The site considered here, on a peptidase C39-like domain-containing protein from Myxococcia, poses a problem of mixed chemistry. A binder must cover aliphatic and aromatic side chains spread over strands, loops and a helix, while accommodating the charged groups and polar backbone among them.

Target sequence, possibly one domain of the protein: MQQCADSALRVRAEWQRAQGLPVTMFATSGDPMPWSRWQAGERFTAAGNKLVWRGGGAKGDTDESWERYLAAAFTYAGTLSLQHYETTPATDPRPGDVLVVGGSPGHAVLILEVAKAPDGRVWLLIGEGYMPAQSFHVELGAHDGWWLWDPVDGLRLSHWHLPGSSLRRFKG

Starting 75-residue minibinder: DDKSIGIELAYILVEGYSTIKKLKKTKDKKKIKKYKKRLRKLLKRAKKLLKNKEISDFRKKIVEAIIKKIKKAIN

In silico complex, binder last:
Amino acid sequence: MQQCADSALRVRAEWQRAQGLPVTMFATSGDPMPWSRWQAGERFTAAGNKLVWRGGGAKGDTDESWERYLAAAFTYAGTLSLQHYETTPATDPRPGDVLVVGGSPGHAVLILEVAKAPDGRVWLLIGEGYMPAQSFHVELGAHDGWWLWDPVDGLRLSHWHLPGSSLRRFKG
Amino acid sequence: DDKSIGIELAYILVEGYSTIKKLKKTKDKKKIKKYKKRLRKLLKRAKKLLKNKEISDFRKKIVEAIIKKIKKAIN
């Protein structure tokens, strides 16, 4: 089963970095993983149920260091951290929102586009996989690629039910 | 504007991924040629959309991703 938790988190982090905004990912434990500390040469690993930071890493803001930071952060982030620490509930879907059910297993998909029909129905294009990597793909729905959105029932994918309450929007 | 960008992107995504899927499933040389021609047309549209100064960074990343997928599928 493909999951979009890492893809959704990466898209937001890449946008923040490109804008010069601070980037902080959160572990499922709730521990913050600020990019600024990684840039300063600190590194994090698990110690029991928390993260600990140590020095000795290379300093700077290079693409190589950024990729290593994301890989490390994704070890500890997932659908639960996306649901609990990165997003807030939303009611009207927008491009860039996520549908997320946190857990082990959990699932998350990225909303790529939203179309409102004249009759009031709302249709979504859904993305899954790691972005911008070749694994990212559109999960094509039965209606010319689109999925019918229901505010209560949400979406029913092949292997997952994403209820209306799973709709969330990234903070800030 | 934002609505027209969204409509163009949706078209490119649906047709692009659908055509890539069809291309991967066929060994018919005539169909392969047809699908590659369609993908080259979609590639031109995606590159034009990428140059639209009103495109959001989120949508720009999506356009870049489909461009890479199409280029790989054609080659």

All structures and outcomes described here are computed, and none has been tested experimentally.

The starting binder engages the site through two helices. On helix 1, A10 lies against target W146, L13 against target L112 and V138, V14 against target L125 and G145, and Y17 against target H137 and V138. On helix 3, F58 occupies a pocket lined by target V11, P95, G96, L110 and L112, while I62 meets target L112 and M131. On the same helix, D57 hydrogen-bonds to target Q19, R59 forms a salt bridge with target E113, and K69 hydrogen-bonds to the backbone of target Q134 and F136. Each binder mutant is made from, and compared with, the current lead, which is initially the starting design.

F58Q/K72A is predicted to weaken binding greatly. The mutant has no reliable pose, so its contacts cannot be assigned. Since K72 has no steady partner, the likelier cause is a polar amide replacing the phenyl ring in a hydrophobic pocket, although the two mutations are not separated.

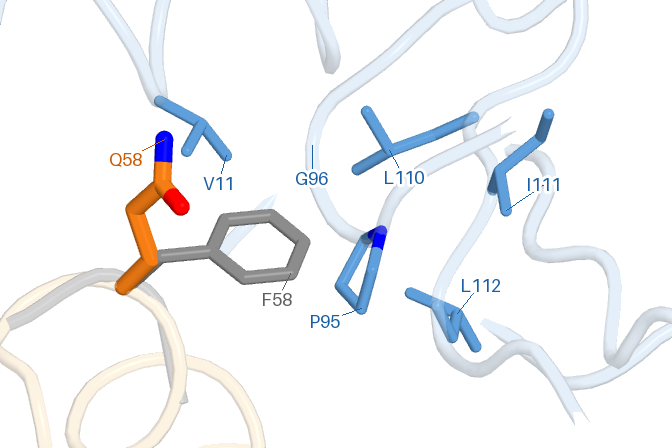
F58Q overlaid on the current lead's pose, with the old side chain gray, the new one orange, and target V11, P95, G96, L110, I111 and L112 blue. Here and below, any dashes link polar atoms that lie close in one sampled model; some don't hold up in repeat predictions, and the text doesn't count them.

With F58A/K68I, predicted affinity falls sharply. K68 only grazes target P132, whereas F58 fills a space that a methyl group would leave mostly empty. Lost packing plausibly explains why the mutant cannot be placed with confidence, though K68I may contribute.

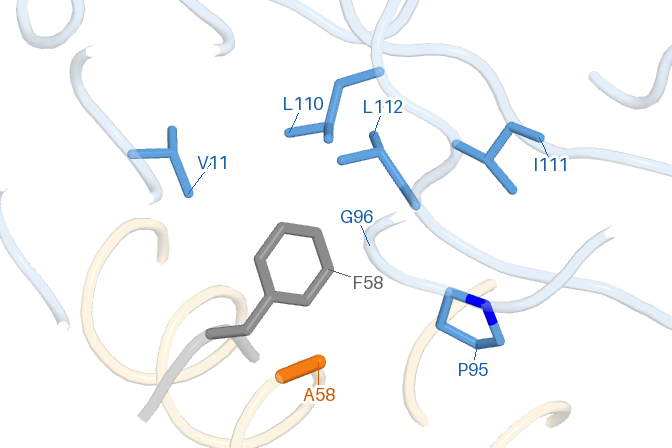
F58A among target V11, P95, G96, L110, I111 and L112.

For D2N, the predicted effect is strongly negative. The mutation removes a charge near the start of helix 1, where D2 makes no consistent contact with the target, and no dependable pose results. The contacts do not explain this outcome.

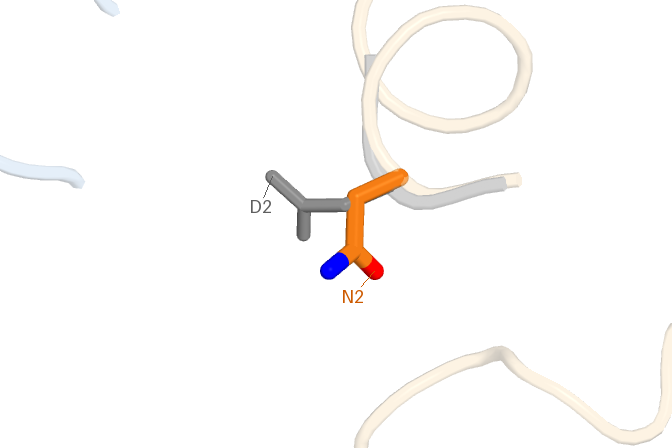
D2N overlaid on the current lead's pose, with no target residue near enough to draw.

L13I/R59M is expected to reduce affinity substantially. Methionine cannot reproduce the salt bridge from R59 to target E113, and β-branched isoleucine may fit target L112 and V138 less well than leucine does. The binding mode becomes uncertain, and either mutation could be responsible.

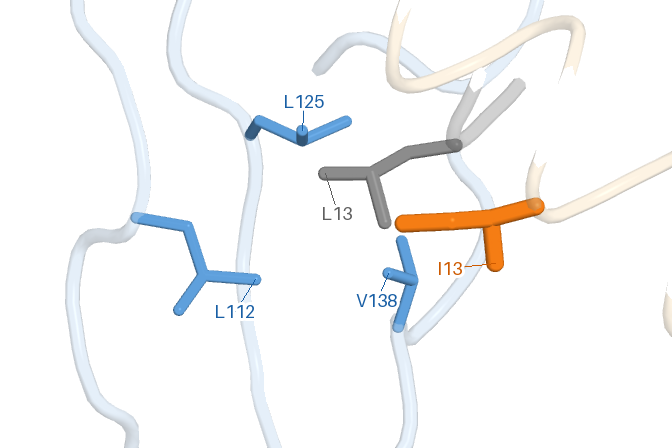
L13I beside target L112, L125 and V138.

A65I/K69N is predicted to strengthen binding greatly, and the mutant becomes the current lead. On helix 3, A65 scarcely reaches target M131 and F136, but I65 packs against F136. N69 gives up the backbone hydrogen bonds of lysine and only brushes target F136, while binder K61 gains contact with target E14. Better burial of the aromatic side chain is a reasonable explanation, but the gain belongs to the pair.

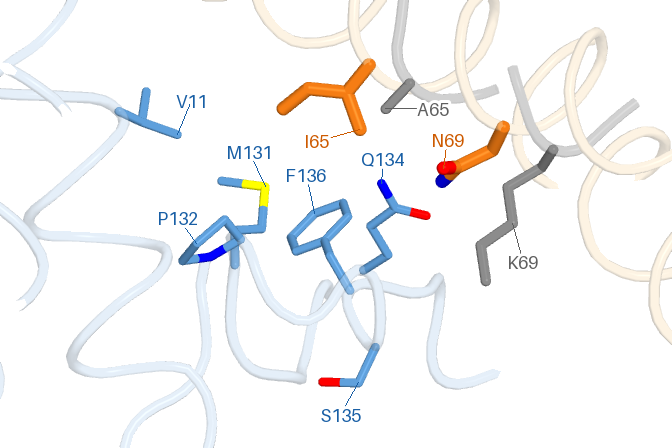
A65I/K69N with target V11, M131, P132, Q134, S135 and F136.

Y17L/F58Y has a large negative predicted effect. Leucine removes the ring that lies on target H137 and V138, and tyrosine adds a hydroxyl to the ring in the largely nonpolar pocket. Either could disturb the fit, and no trustworthy pose is available to distinguish them.

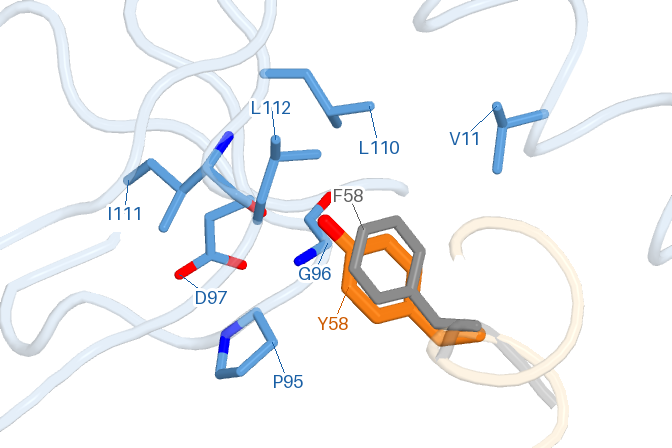
F58Y overlaid on the current lead's pose, near target V11, P95, G96, D97, L110 and L112.

K72E leaves predicted affinity essentially unchanged and is not retained. In the current lead, K72 on helix 3 rests against target Q134 and hydrogen-bonds to it, whereas E72 makes only glancing contact. This polar interaction appears to be worth little, perhaps because water can satisfy the same groups.

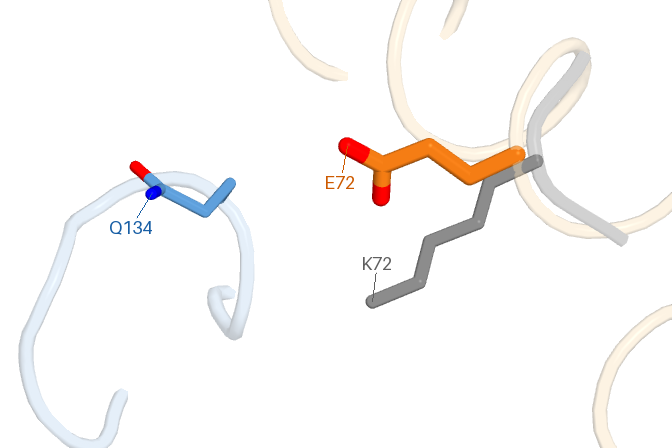
K72E beside target Q134.

With F58R alone, predicted affinity falls steeply. The packing of phenylalanine against target V11, P95, G96, L110 and L112 gives way to an ill-defined complex. This mutant isolates position 58 and suggests that the pocket is poorly suited to a charged group, which is costly to remove from water.

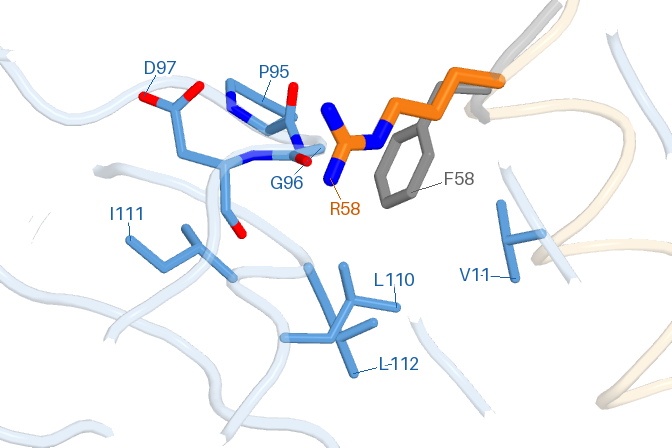
F58R overlaid on the current lead's pose, near target V11, P95, G96, D97, L110 and L112.

L13H/I62E is predicted to weaken binding severely. In the current lead, L13 covers target L112, L125 and V138, and I62 reaches target L112 from the other helix. The mutant has no convincing pose, probably because it presents polar and charged groups to this shared hydrophobic patch.

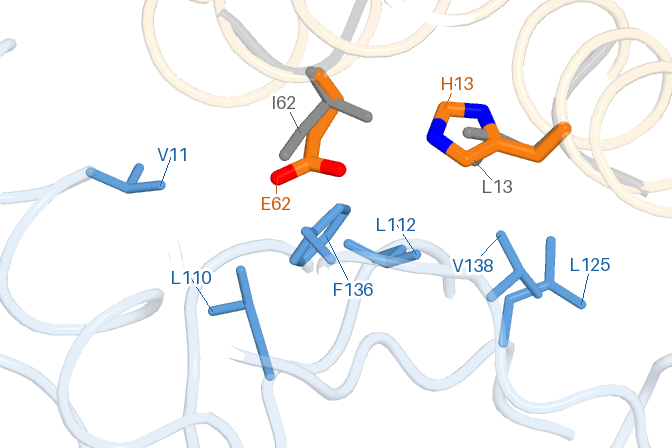
L13H/I62E overlaid on the current lead's pose, with target V11, L110, L112, L125, F136 and V138.

L9Y is expected to enhance affinity and is carried forward. On helix 1, L9 only skims target E113. Y9 packs against target L112 and E113 and hydrogen-bonds to the backbone of L112, while binder Y17 gains a hydrogen bond to the backbone of target F136. Tyrosine seems to suit this strand because it offers both a broad ring and a hydroxyl able to pair with the main chain.

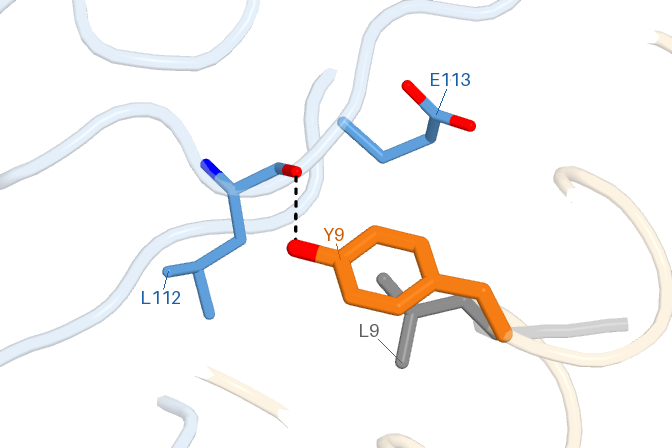
L9Y beside target L112 and E113.

With D57E/K61I, predicted affinity rises, and both mutations enter the current lead. D57 touches target W15 and hydrogen-bonds to W15 and Q19; the longer E57 loses those bonds but lies along target W15, A18 and Q19. I61 keeps the contact that lysine makes with target E14 and adds target W15. Wider coverage of the target helix may outweigh the lost hydrogen bonds, although neither mutation is tested alone.

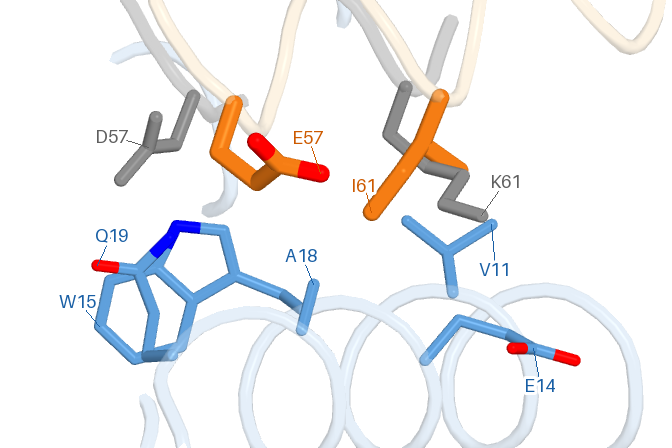
D57E/K61I with target V11, E14, W15, A18 and Q19.

The predicted effect of L13M is about neutral, and leucine stays. L13 packs against target L112 and V138, whereas M13 makes only light contact with target L125 and V138. The position appears to tolerate this flexible nonpolar side chain, though the contacts do not explain why looser packing costs so little.

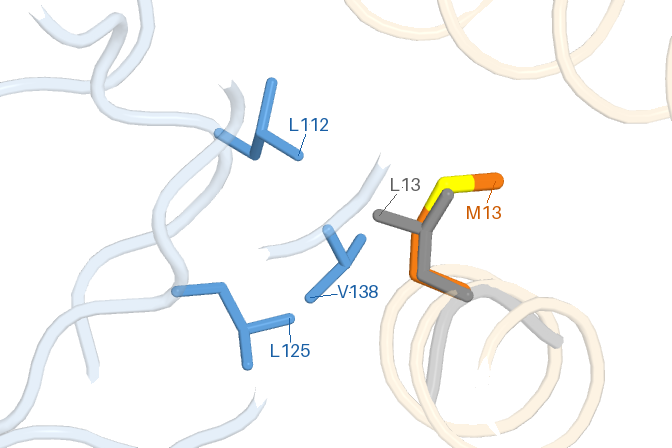
L13M beside target L112, L125 and V138.

A10L/I62L is expected to reduce affinity greatly. Position 10 leaves target W146 for target E113 and L125, while L62 keeps the contacts of isoleucine with target V11 and L112 and adds target F136. Binder Y17 also gains packing with target F136, but Y9 loses its packing with target L112, and L13 with target L112 and V138. One reading is that extra bulk at position 10 displaces helix 1, although I62L may share the responsibility.

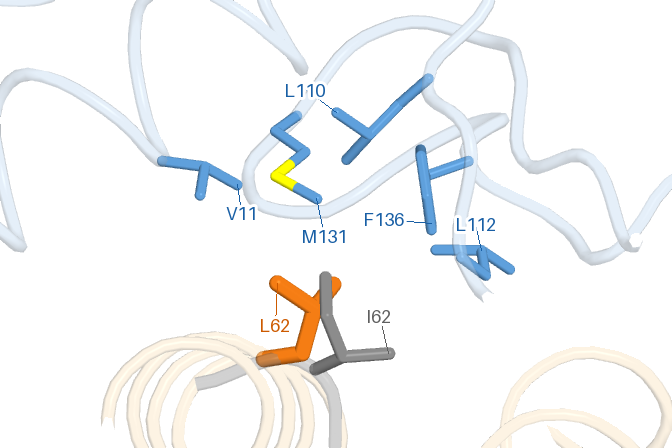
I62L among target V11, L110, L112, M131 and F136.

I61V makes no appreciable difference to predicted affinity, so the current lead keeps isoleucine. Valine still meets target E14 and W15, although binder E57 loses contact with target A18. The smaller branched side chain apparently covers enough of the same surface.

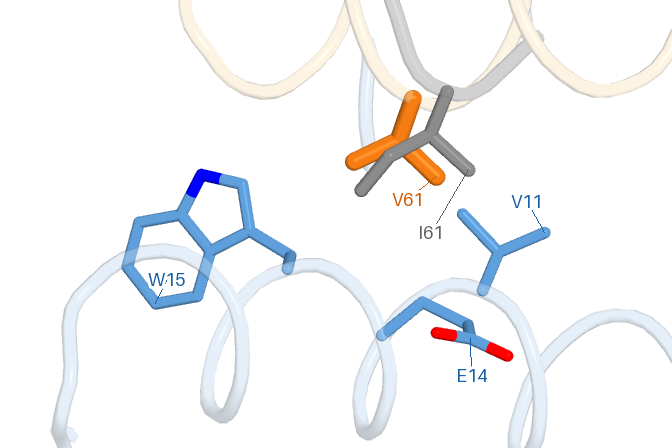
I61V beside target V11, E14 and W15.

For A10G/F58T, the predicted effect is large and negative. G10 loses the contact of alanine with target W146 and hardly reaches target L125. T58 gives up the pocket packing of phenylalanine and merely grazes target V11 and W15. A vacated pocket is a likely cause, and glycine may also destabilize helix 1.

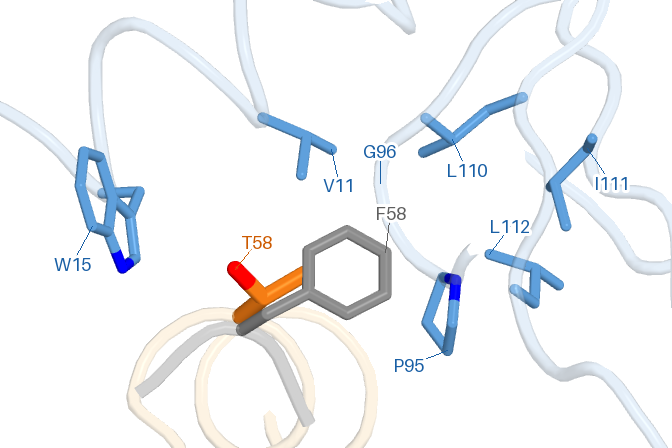
F58T with target V11, W15, P95, G96, L110 and L112.

The best design overall carries L9Y/D57E/K61I/A65I/K69N. It is predicted to bind far more strongly than the starting design, and its interface is modelled with confidence. In this complex, binder N69 hydrogen-bonds to the backbone of target F136.

Final sequence: DDKSIGIEYAYILVEGYSTIKKLKKTKDKKKIKKYKKRLRKLLKRAKKLLKNKEISEFRKIIVEIIIKNIKKAIN

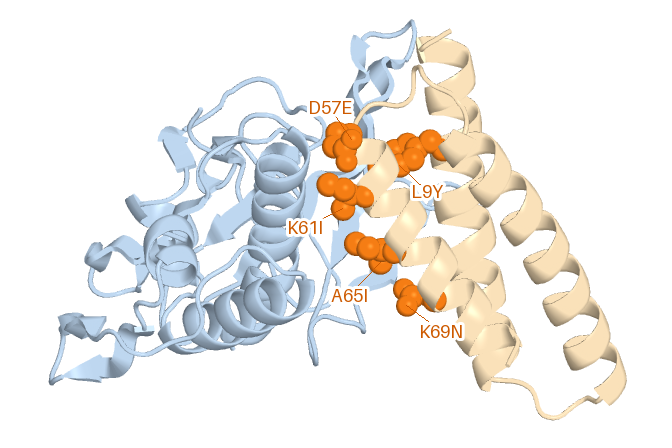
The final complex, with the target pale blue, the binder pale orange and the side chains that differ from the start as orange spheres.

The predictions favor a binder with a hydrophobic core built around target L112: phenylalanine at position 58, leucine or methionine at 13, and isoleucine at 62. Around this core, they favor tyrosine at 9 for packing and backbone hydrogen bonding, I65 together with N69 at target F136, and E57 together with isoleucine or valine at 61 along target W15. The best design also keeps a small alanine at 10, valine at 14, tyrosine at 17 and the R59 salt bridge to target E113, although their individual contributions are not isolated. Position 72 accepts either lysine or glutamate. The predictions argue against replacing F58, since every mutant that does so fares much worse, and against D2N, for reasons that remain unclear. On the less direct evidence of double mutants, they also disfavor polar side chains at 13 and 62, and either glycine or added bulk at 10.